Mutations in a minibinder directed at a STAS domain-containing protein

The target was a STAS domain-containing protein.

Target sequence: MVTKKISNDEAFTIERHGDVTVITATPALEKLSFRLEEQAADLILEPIRRQDAPLIVFDLSRVNYFGSMFLALLIRTWKLATASGGSMAISGVTARTRELLRVTSLDIVWPIYDTRSEAVAALELD

Starting binder sequence: MTKRELVARRKKNADKIRERFAADDFKDEEEKERYRSFLVLLQGLIVLVEKEIAEDEAAEGLENN

Modelled complex:
């Protein structure tokens, strides 16, 4: 099951919406951020590596905090997707998350949408 | 935006946050802790891009040789 949870997978879930892959960070991410290393990255990046022109939405609506490892994972995912001819967007940011993206200047790097449905629709039109 | 421009922008933001800490210019403890977390993340991003810049320049040096 796409939503079935295991130790590192409890930090995020992965769903397919047509050609778009939606990765949802969950509140469990805050507890597991120290342990999110190569294993968690492989779980997210492995399916993307298998796709031509991958279309990725990271849904951040469920979290208000994330550590440097998760942020690095977002950047790695974005670089992998764009190197393969695809793209990445962010959806569902809270006010805190939007402030973080603004402070780090990532809000000019990634398109941000209010909902995952809007992000998915935008990426499919491209 | 170039990697060097991004680093400069992030360093300027980090300096502004450090100035806020020195002045204790926060509404409450929650805001202060949030900005402490932001500063940690921002510092990590600066190091990451600086490492990428160094790697790019090393690769350019190999091409010139």
């Amino acid at each position: 099951m796409v939503t079935k949870k295991i130790s590192n997978d409890e930090a995020f879930t992965i769903e397919r919406h047509g050609d778009v892959t939606v990765i949802t960070a969950t509140p469990a991410l805050e507890k597991l951020s120290f342990r999110l290393e190569e294993q968690a990255a492989d779980l997210i990046l492995e399916p993307i590596r298998r796709q031509d022109a991958p279309l990725i939405v990271f849904d951040l609506s469920r979290v208000n905090y994330f550590g440097s490892m998760f942020l690095a994972l977002l950047i790695r995912t974005w670089k992998l997707a764009t190197a393969s001819g695809g793209s990445m967007a962010i959806s569902g940011v809270t006010a805190r998350t939007r402030e973080l993206l603004r402070v780090t200047s990532l809000d000019i790097v990634w398109p941000i949408y209010d909902t995952r449905s809007e992000a998915v629709a935008a990426l499919e039109l491209d | 935006m170039t990697k060097r421009e991004l680093v400069a922008r992030r360093k300027k933001n980090a300096d502004k946050i450090r100035e806020r800490f020195a002045a204790d210019d926060f509404k409450d403890e929650e805001e202060k802790e949030r900005y402490r977390s932001f500063l940690v993340l921002l510092q990590g991003l600066i190091v990451l891009v600086e490492k990428e810049i160094a790697e790019d320049e090393a690769a350019e040096g190999l091409e010139n040789n």

All structures and outcomes described here were computed predictions, not measurements.

(1) With Asp15Asn in its first helix, the binder was predicted to bind the target about equally well. Neither residue made steady contact with the target. The modelled pose differed, but the starting design remained the current lead.

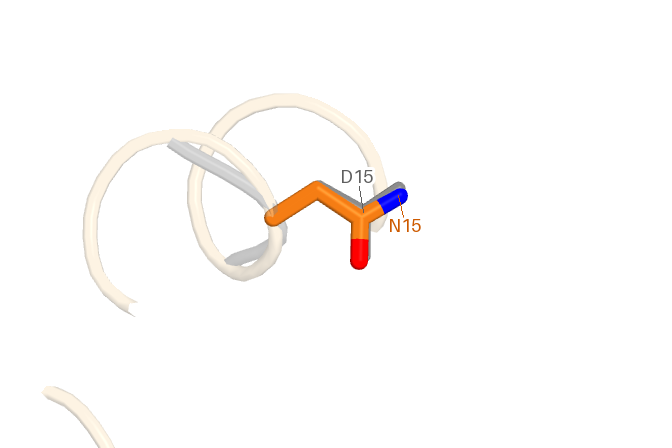
Asp15Asn, with the old binder laid onto the new pose and the old side chain gray and the new one orange; target residues, blue in close-ups, are too distant to appear. Here and below, any dashes link polar atoms that lie close in one sampled model; the text follows the consensus of the predictions, so the two can differ.

(2) There was reason to expect that Glu52Gln, in the second helix, would make binding weaker. Glu52 had formed a salt bridge with target Lys79, and the candidate had no reliable pose. Glutamine keeps the shape but removes the charge, so it probably gave up that attraction with little in return. The mutation was dropped.

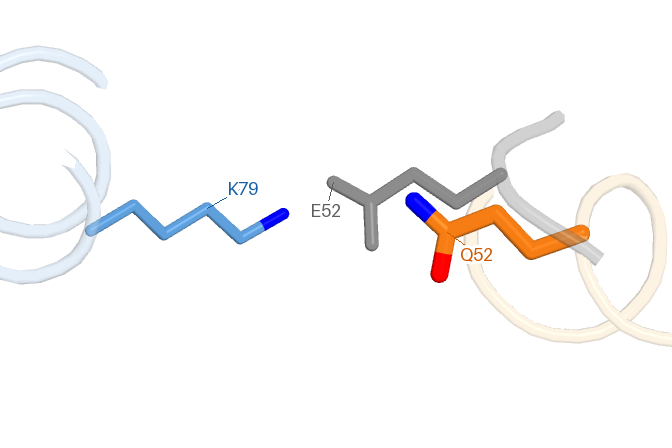
Glu52Gln with target Lys79.

(3) Glu19Ala, when placed in the current lead, seemed inconsequential for predicted binding. This first-helix position had no stable contact with the target before or after shortening, and Glu19 was retained.

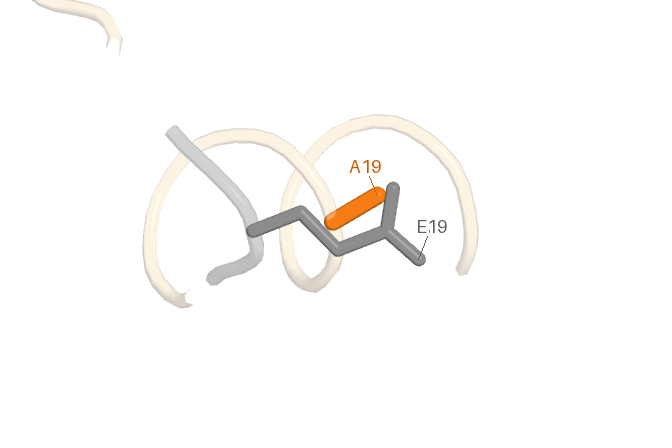
Glu19Ala, with no target residue near enough to be drawn.

(4) With Ser37Asp, the binder was predicted to bind about as well as before. The second-helix serine had no steady partner, whereas aspartate formed a hydrogen bond with Tyr65 in a target loop. That gain may have been offset by the cost of drawing a carboxylate away from water. The current lead was unchanged.

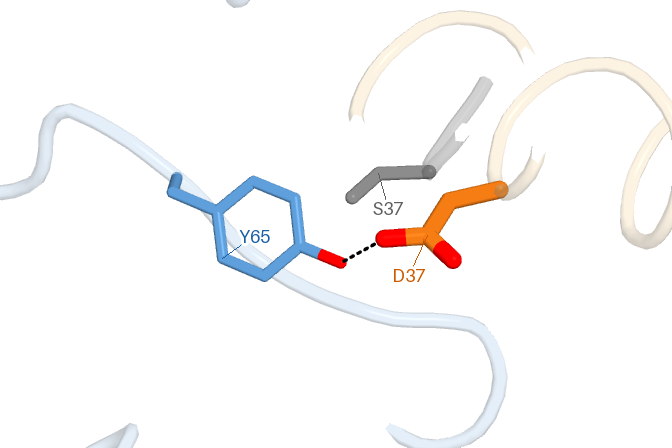
Ser37Asp with target Tyr65.

(5) Phe38Tyr, Leu48Asn and Glu52Met, made together in the second helix, were expected to make binding stronger. Tyr38 kept the phenylalanine's packing against target Glu99 and Leu100, reached Val103 and added a hydrogen bond to Glu99, a natural role for a ring bearing a hydroxyl. Position 48 had no steady contact in either form. Met52 replaced the salt bridge to target Lys79 with packing against that residue, presumably its hydrocarbon stem, so a charge at 52 was not indispensable. Elsewhere, binder Asn13 gained a hydrogen bond to target Ser105, and binder Leu41 lost contact with target Leu100. No single mutation could be credited, and all three entered the current lead.

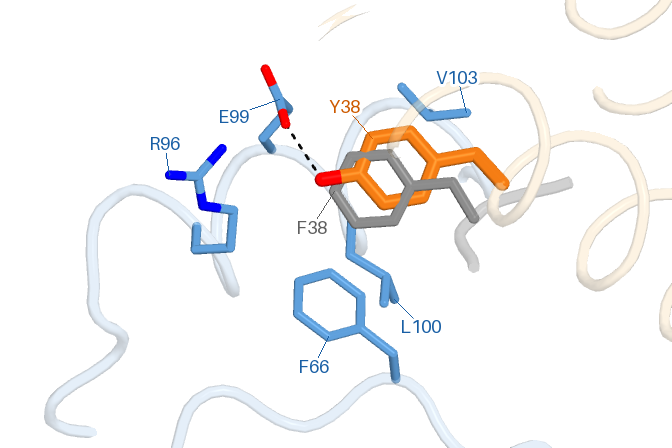
Phe38Tyr with target Phe66, Arg96, Glu99, Leu100 and Val103.

(6) Asn13Leu appeared highly unfavorable to predicted binding. From the first helix, Asn13 had formed hydrogen bonds with target Ser105 and the backbone of Val103. Leucine is similar in size, but its side chain cannot form such bonds, which probably explained why no dependable pose emerged. Asn13 was kept.

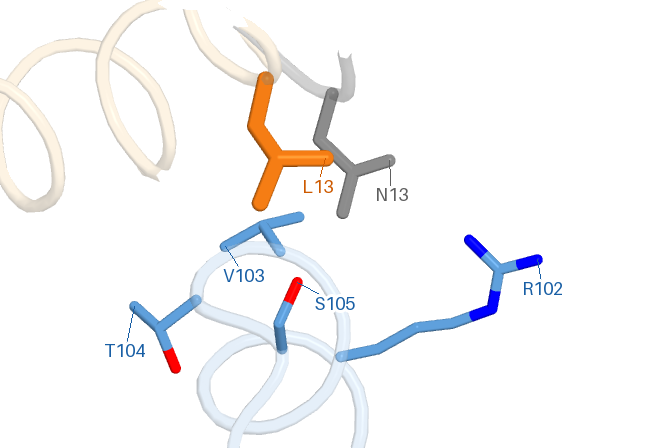
Asn13Leu with target Arg102, Val103, Thr104 and Ser105.

(7) With Leu6Phe, Arg34Val and Leu41Met combined, the binder was predicted to bind far worse, and its placement became uncertain. Leu6 had rested against target Val109, and Leu41 against target Ser68 and Leu71. Arg34 had formed a salt bridge with target Glu99 and lain against Arg96 despite their like charges. Valine could not preserve the bridge, but altered packing at 6 or 41 could also have contributed. None was adopted.

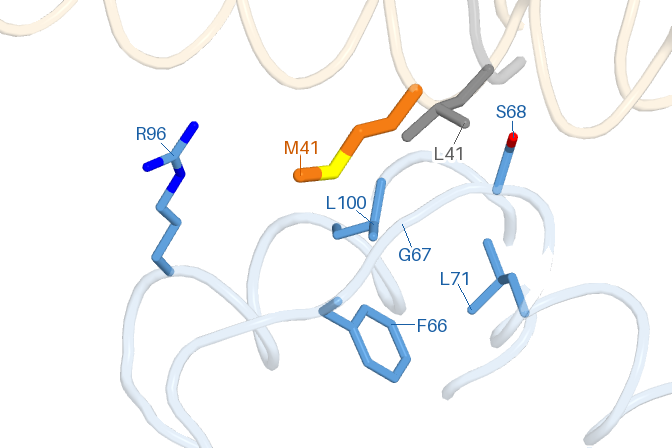
Leu41Met with target Phe66, Gly67, Ser68, Leu71, Arg96 and Leu100.

(8) There was reason to expect that Leu41Thr would strengthen binding. The second-helix leucine had contacted target Ser68 and Leu71, while threonine contacted Gly67 and Leu100. The smaller, partly polar side chain may have let the binder settle differently beside this target loop. Binder Leu6 now met target Ile75, binder Arg10 gained a hydrogen bond to the backbone of target Ser105, and the backbone of binder Met1 gained one to target Lys79. Binder Arg34 no longer held its charge close to target Arg96, although the Glu30 salt bridge to that residue and the Met1 contact with target Ile108 were lost. This candidate became the current lead.

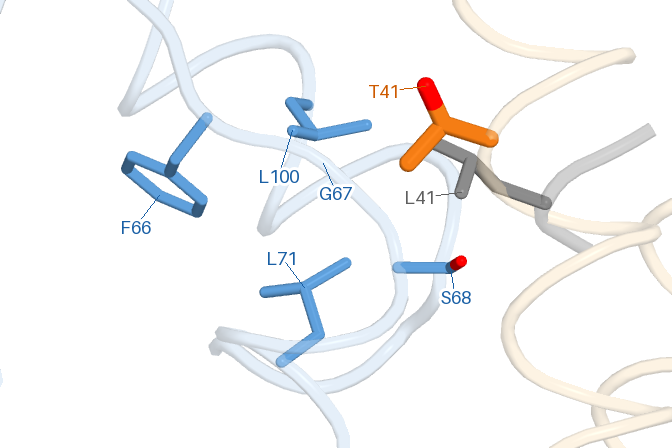
Leu41Thr with target Phe66, Gly67, Ser68, Leu71 and Leu100.

(9) Leu6Val, Arg9Phe and Asn13Leu, placed together in the first helix, seemed strongly unfavorable to predicted binding. In the current lead, Leu6 touched target Ile75, Arg9 lay against target Ser105, and Asn13 formed hydrogen bonds with Ser105 and the backbone of target Val103 and Thr104. The candidate had no reliable pose and was discarded. Asn13Leu alone had been similarly damaging, so little could be inferred about the other two mutations.

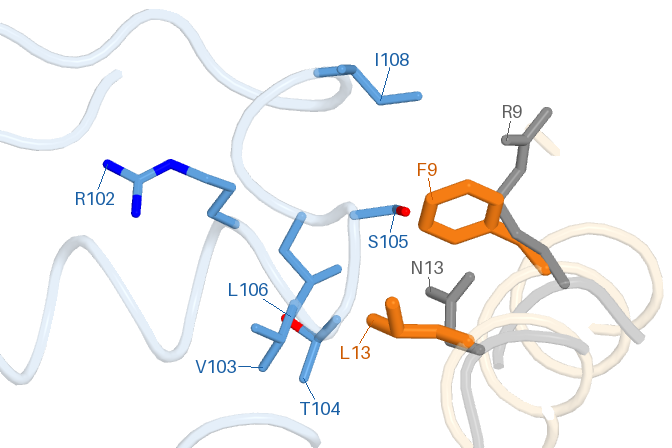
Asn13Leu and Arg9Phe, laid onto the earlier design's pose, with target Arg102 to Leu106 and Ile108.

(10) With Lys3Leu, the binder was predicted to bind far better. Lys3, early in the first helix, had no steady contact, whereas leucine packed against target Lys79. The mutation plausibly supplied a nonpolar partner for the lysine's stem while removing a like charge nearby. Binder Ile17 also gained contact with target Val103, Met52 reached target Ile75, and Tyr35 formed a hydrogen bond with target Arg102. Hydrogen bonds from binder Met1 to target Lys79 and from binder Asn48 to target Ser68 disappeared. Leu3 joined the current lead.

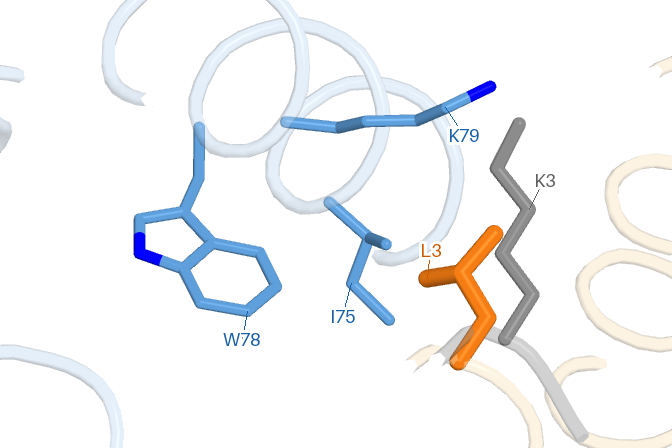
Lys3Leu with target Ile75, Trp78 and Lys79.

(11) Asp56Ser was expected to make binding much weaker. Late in the second helix, Asp56 had formed a salt bridge with target Lys79, and the short, neutral serine found no steady partner. Binder Arg9 and Arg10 gained packing against target Ile108 and Leu106, respectively, but binder Met1, Asn13 and Ile17 each lost a contact. The bridge may therefore have helped position the whole binder. Asp56 was retained.

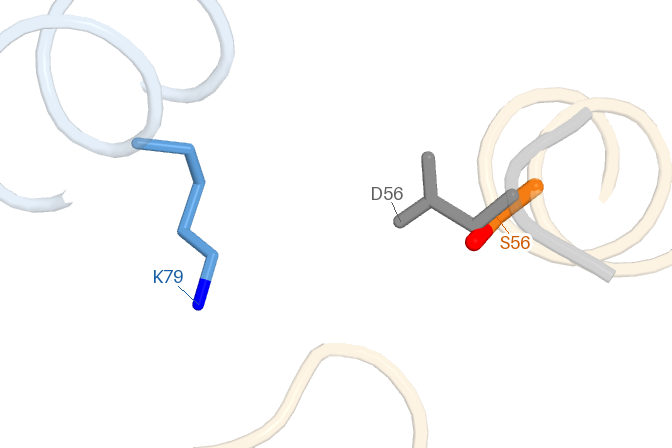
Asp56Ser with target Lys79.

(12) Leu3Lys, Leu6Arg and Asn13Phe, when placed in the current lead, appeared very unfavorable to predicted binding, leaving no trustworthy pose. They put positive charges where leucines had packed against target Lys79 and Ile75, and a bulky ring where asparagine had formed hydrogen bonds with target Val103 to Ser105. Earlier candidates cast suspicion on the mutations at both 3 and 13, but the effects could not be separated. All were rejected.

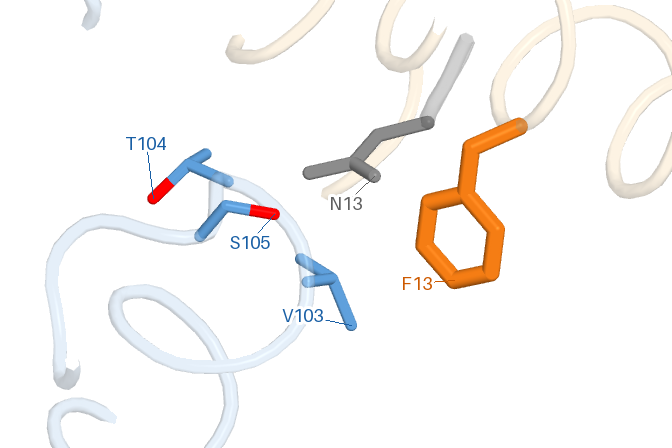
Asn13Phe with target Val103, Thr104 and Ser105.

(13) With Met1Tyr at its N-terminal loop, the binder was predicted to bind far worse. Methionine had touched target Val109. Tyrosine kept that contact and added target Ile108, which binder Arg9 also reached. These contacts did not account for the decline, and Met1 stayed.

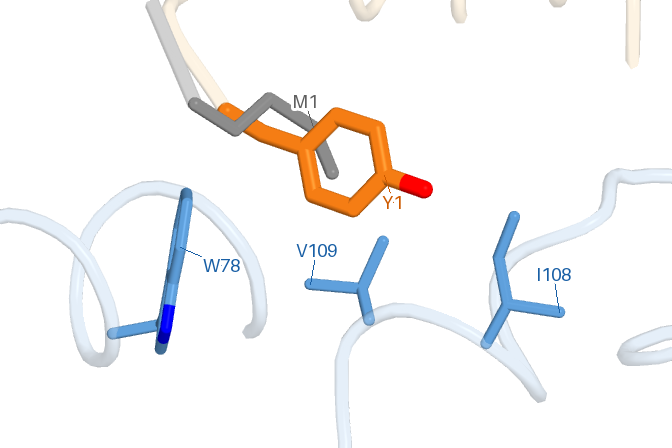
Met1Tyr with target Trp78, Ile108 and Val109.

(14) There was reason to expect that Arg34Asn would greatly weaken binding. The second-helix arginine had packed against target Arg96 and formed a salt bridge with Glu99, while asparagine made no stable contact. Binder Tyr38 lost its hydrogen bond to target Glu99. Binder Tyr35 gained one, Thr41 touched target Leu100, and the like-charge approach of binder Glu31 to Glu99 disappeared, but these changes did not compensate. Arginine's reach and charge probably mattered, consistent with the earlier candidate containing Val34. Arg34 was kept.

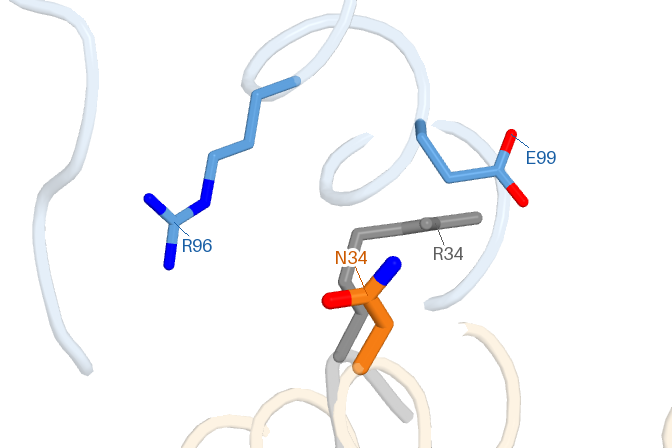
Arg34Asn with target Arg96 and Glu99.

(15) Tyr35His seemed highly unfavorable to predicted binding. From the second helix, tyrosine had covered target Glu99 and Val103 and formed a hydrogen bond with Arg102. Histidine only grazed Glu99, suggesting that its smaller ring could not span this surface. The current lead was unchanged.

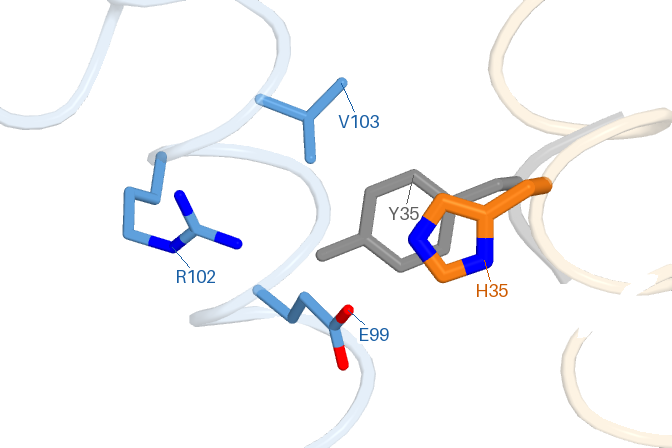
Tyr35His with target Glu99, Arg102 and Val103.

(16) With Asp56Arg, the binder was predicted to bind far worse, and it could not be placed reliably. The mutation replaced the salt bridge partner of target Lys79 with a like charge. Together with Asp56Ser, this suggested a need for an acidic residue here, and Asp56 remained.

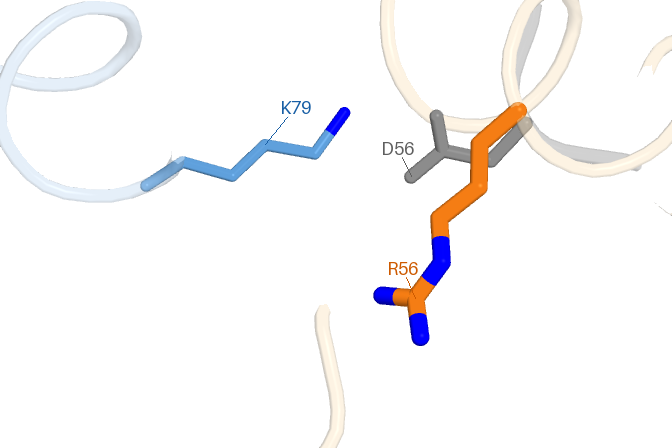
Asp56Arg, laid onto the earlier design's pose, with target Lys79.

The best design overall was candidate 10, carrying Lys3Leu, Phe38Tyr, Leu41Thr, Leu48Asn and Glu52Met. It was predicted to bind far better than the starting design, and its interface was modelled with confidence.

Final binder sequence: MTLRELVARRKKNADKIRERFAADDFKDEEEKERYRSYLVTLQGLIVNVEKMIAEDEAAEGLENN

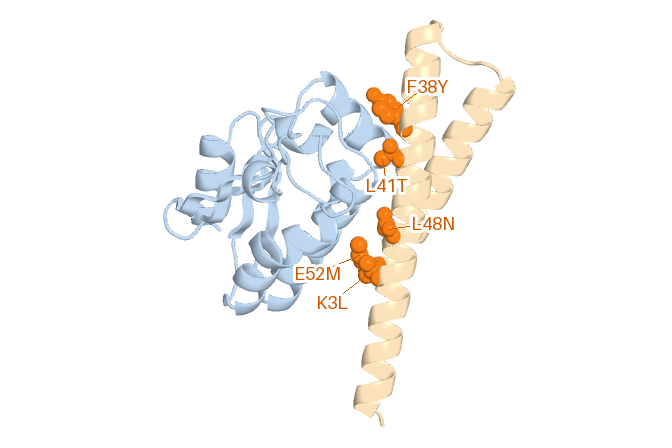
The final complex, with the target pale blue, the binder pale orange and the side chains that differ from the start as orange spheres.

The predictions favored matching three regions of the target. At target Val103 to Ser105, they favored a compact hydrogen-bonding side chain, binder Asn13, with Arg10 also bonding to the backbone. Around target Glu99, they favored the long, positive Arg34 and the large, hydroxyl-bearing ring of Tyr35. Tyr38 joined this group, although it was never tested alone. Along the target helix bearing Ala72, Ile75 and Lys79, they favored nonpolar Leu3 and acidic Asp56 beside the lysine, with Leu6, Leu45, Val49 and Met52 covering Ile75 and Glu55 pairing with target Arg76. The small Thr41 was preferred to leucine near target Gly67.

The predictions argued against hydrophobic replacements for Asn13, shorter residues at 34 or 35, tyrosine at 1, and removing or reversing the charge at 56. Glutamine at 52 was also disfavored in the starting design. The mutations tried at binder positions 15, 19 and 37 offered no predicted advantage.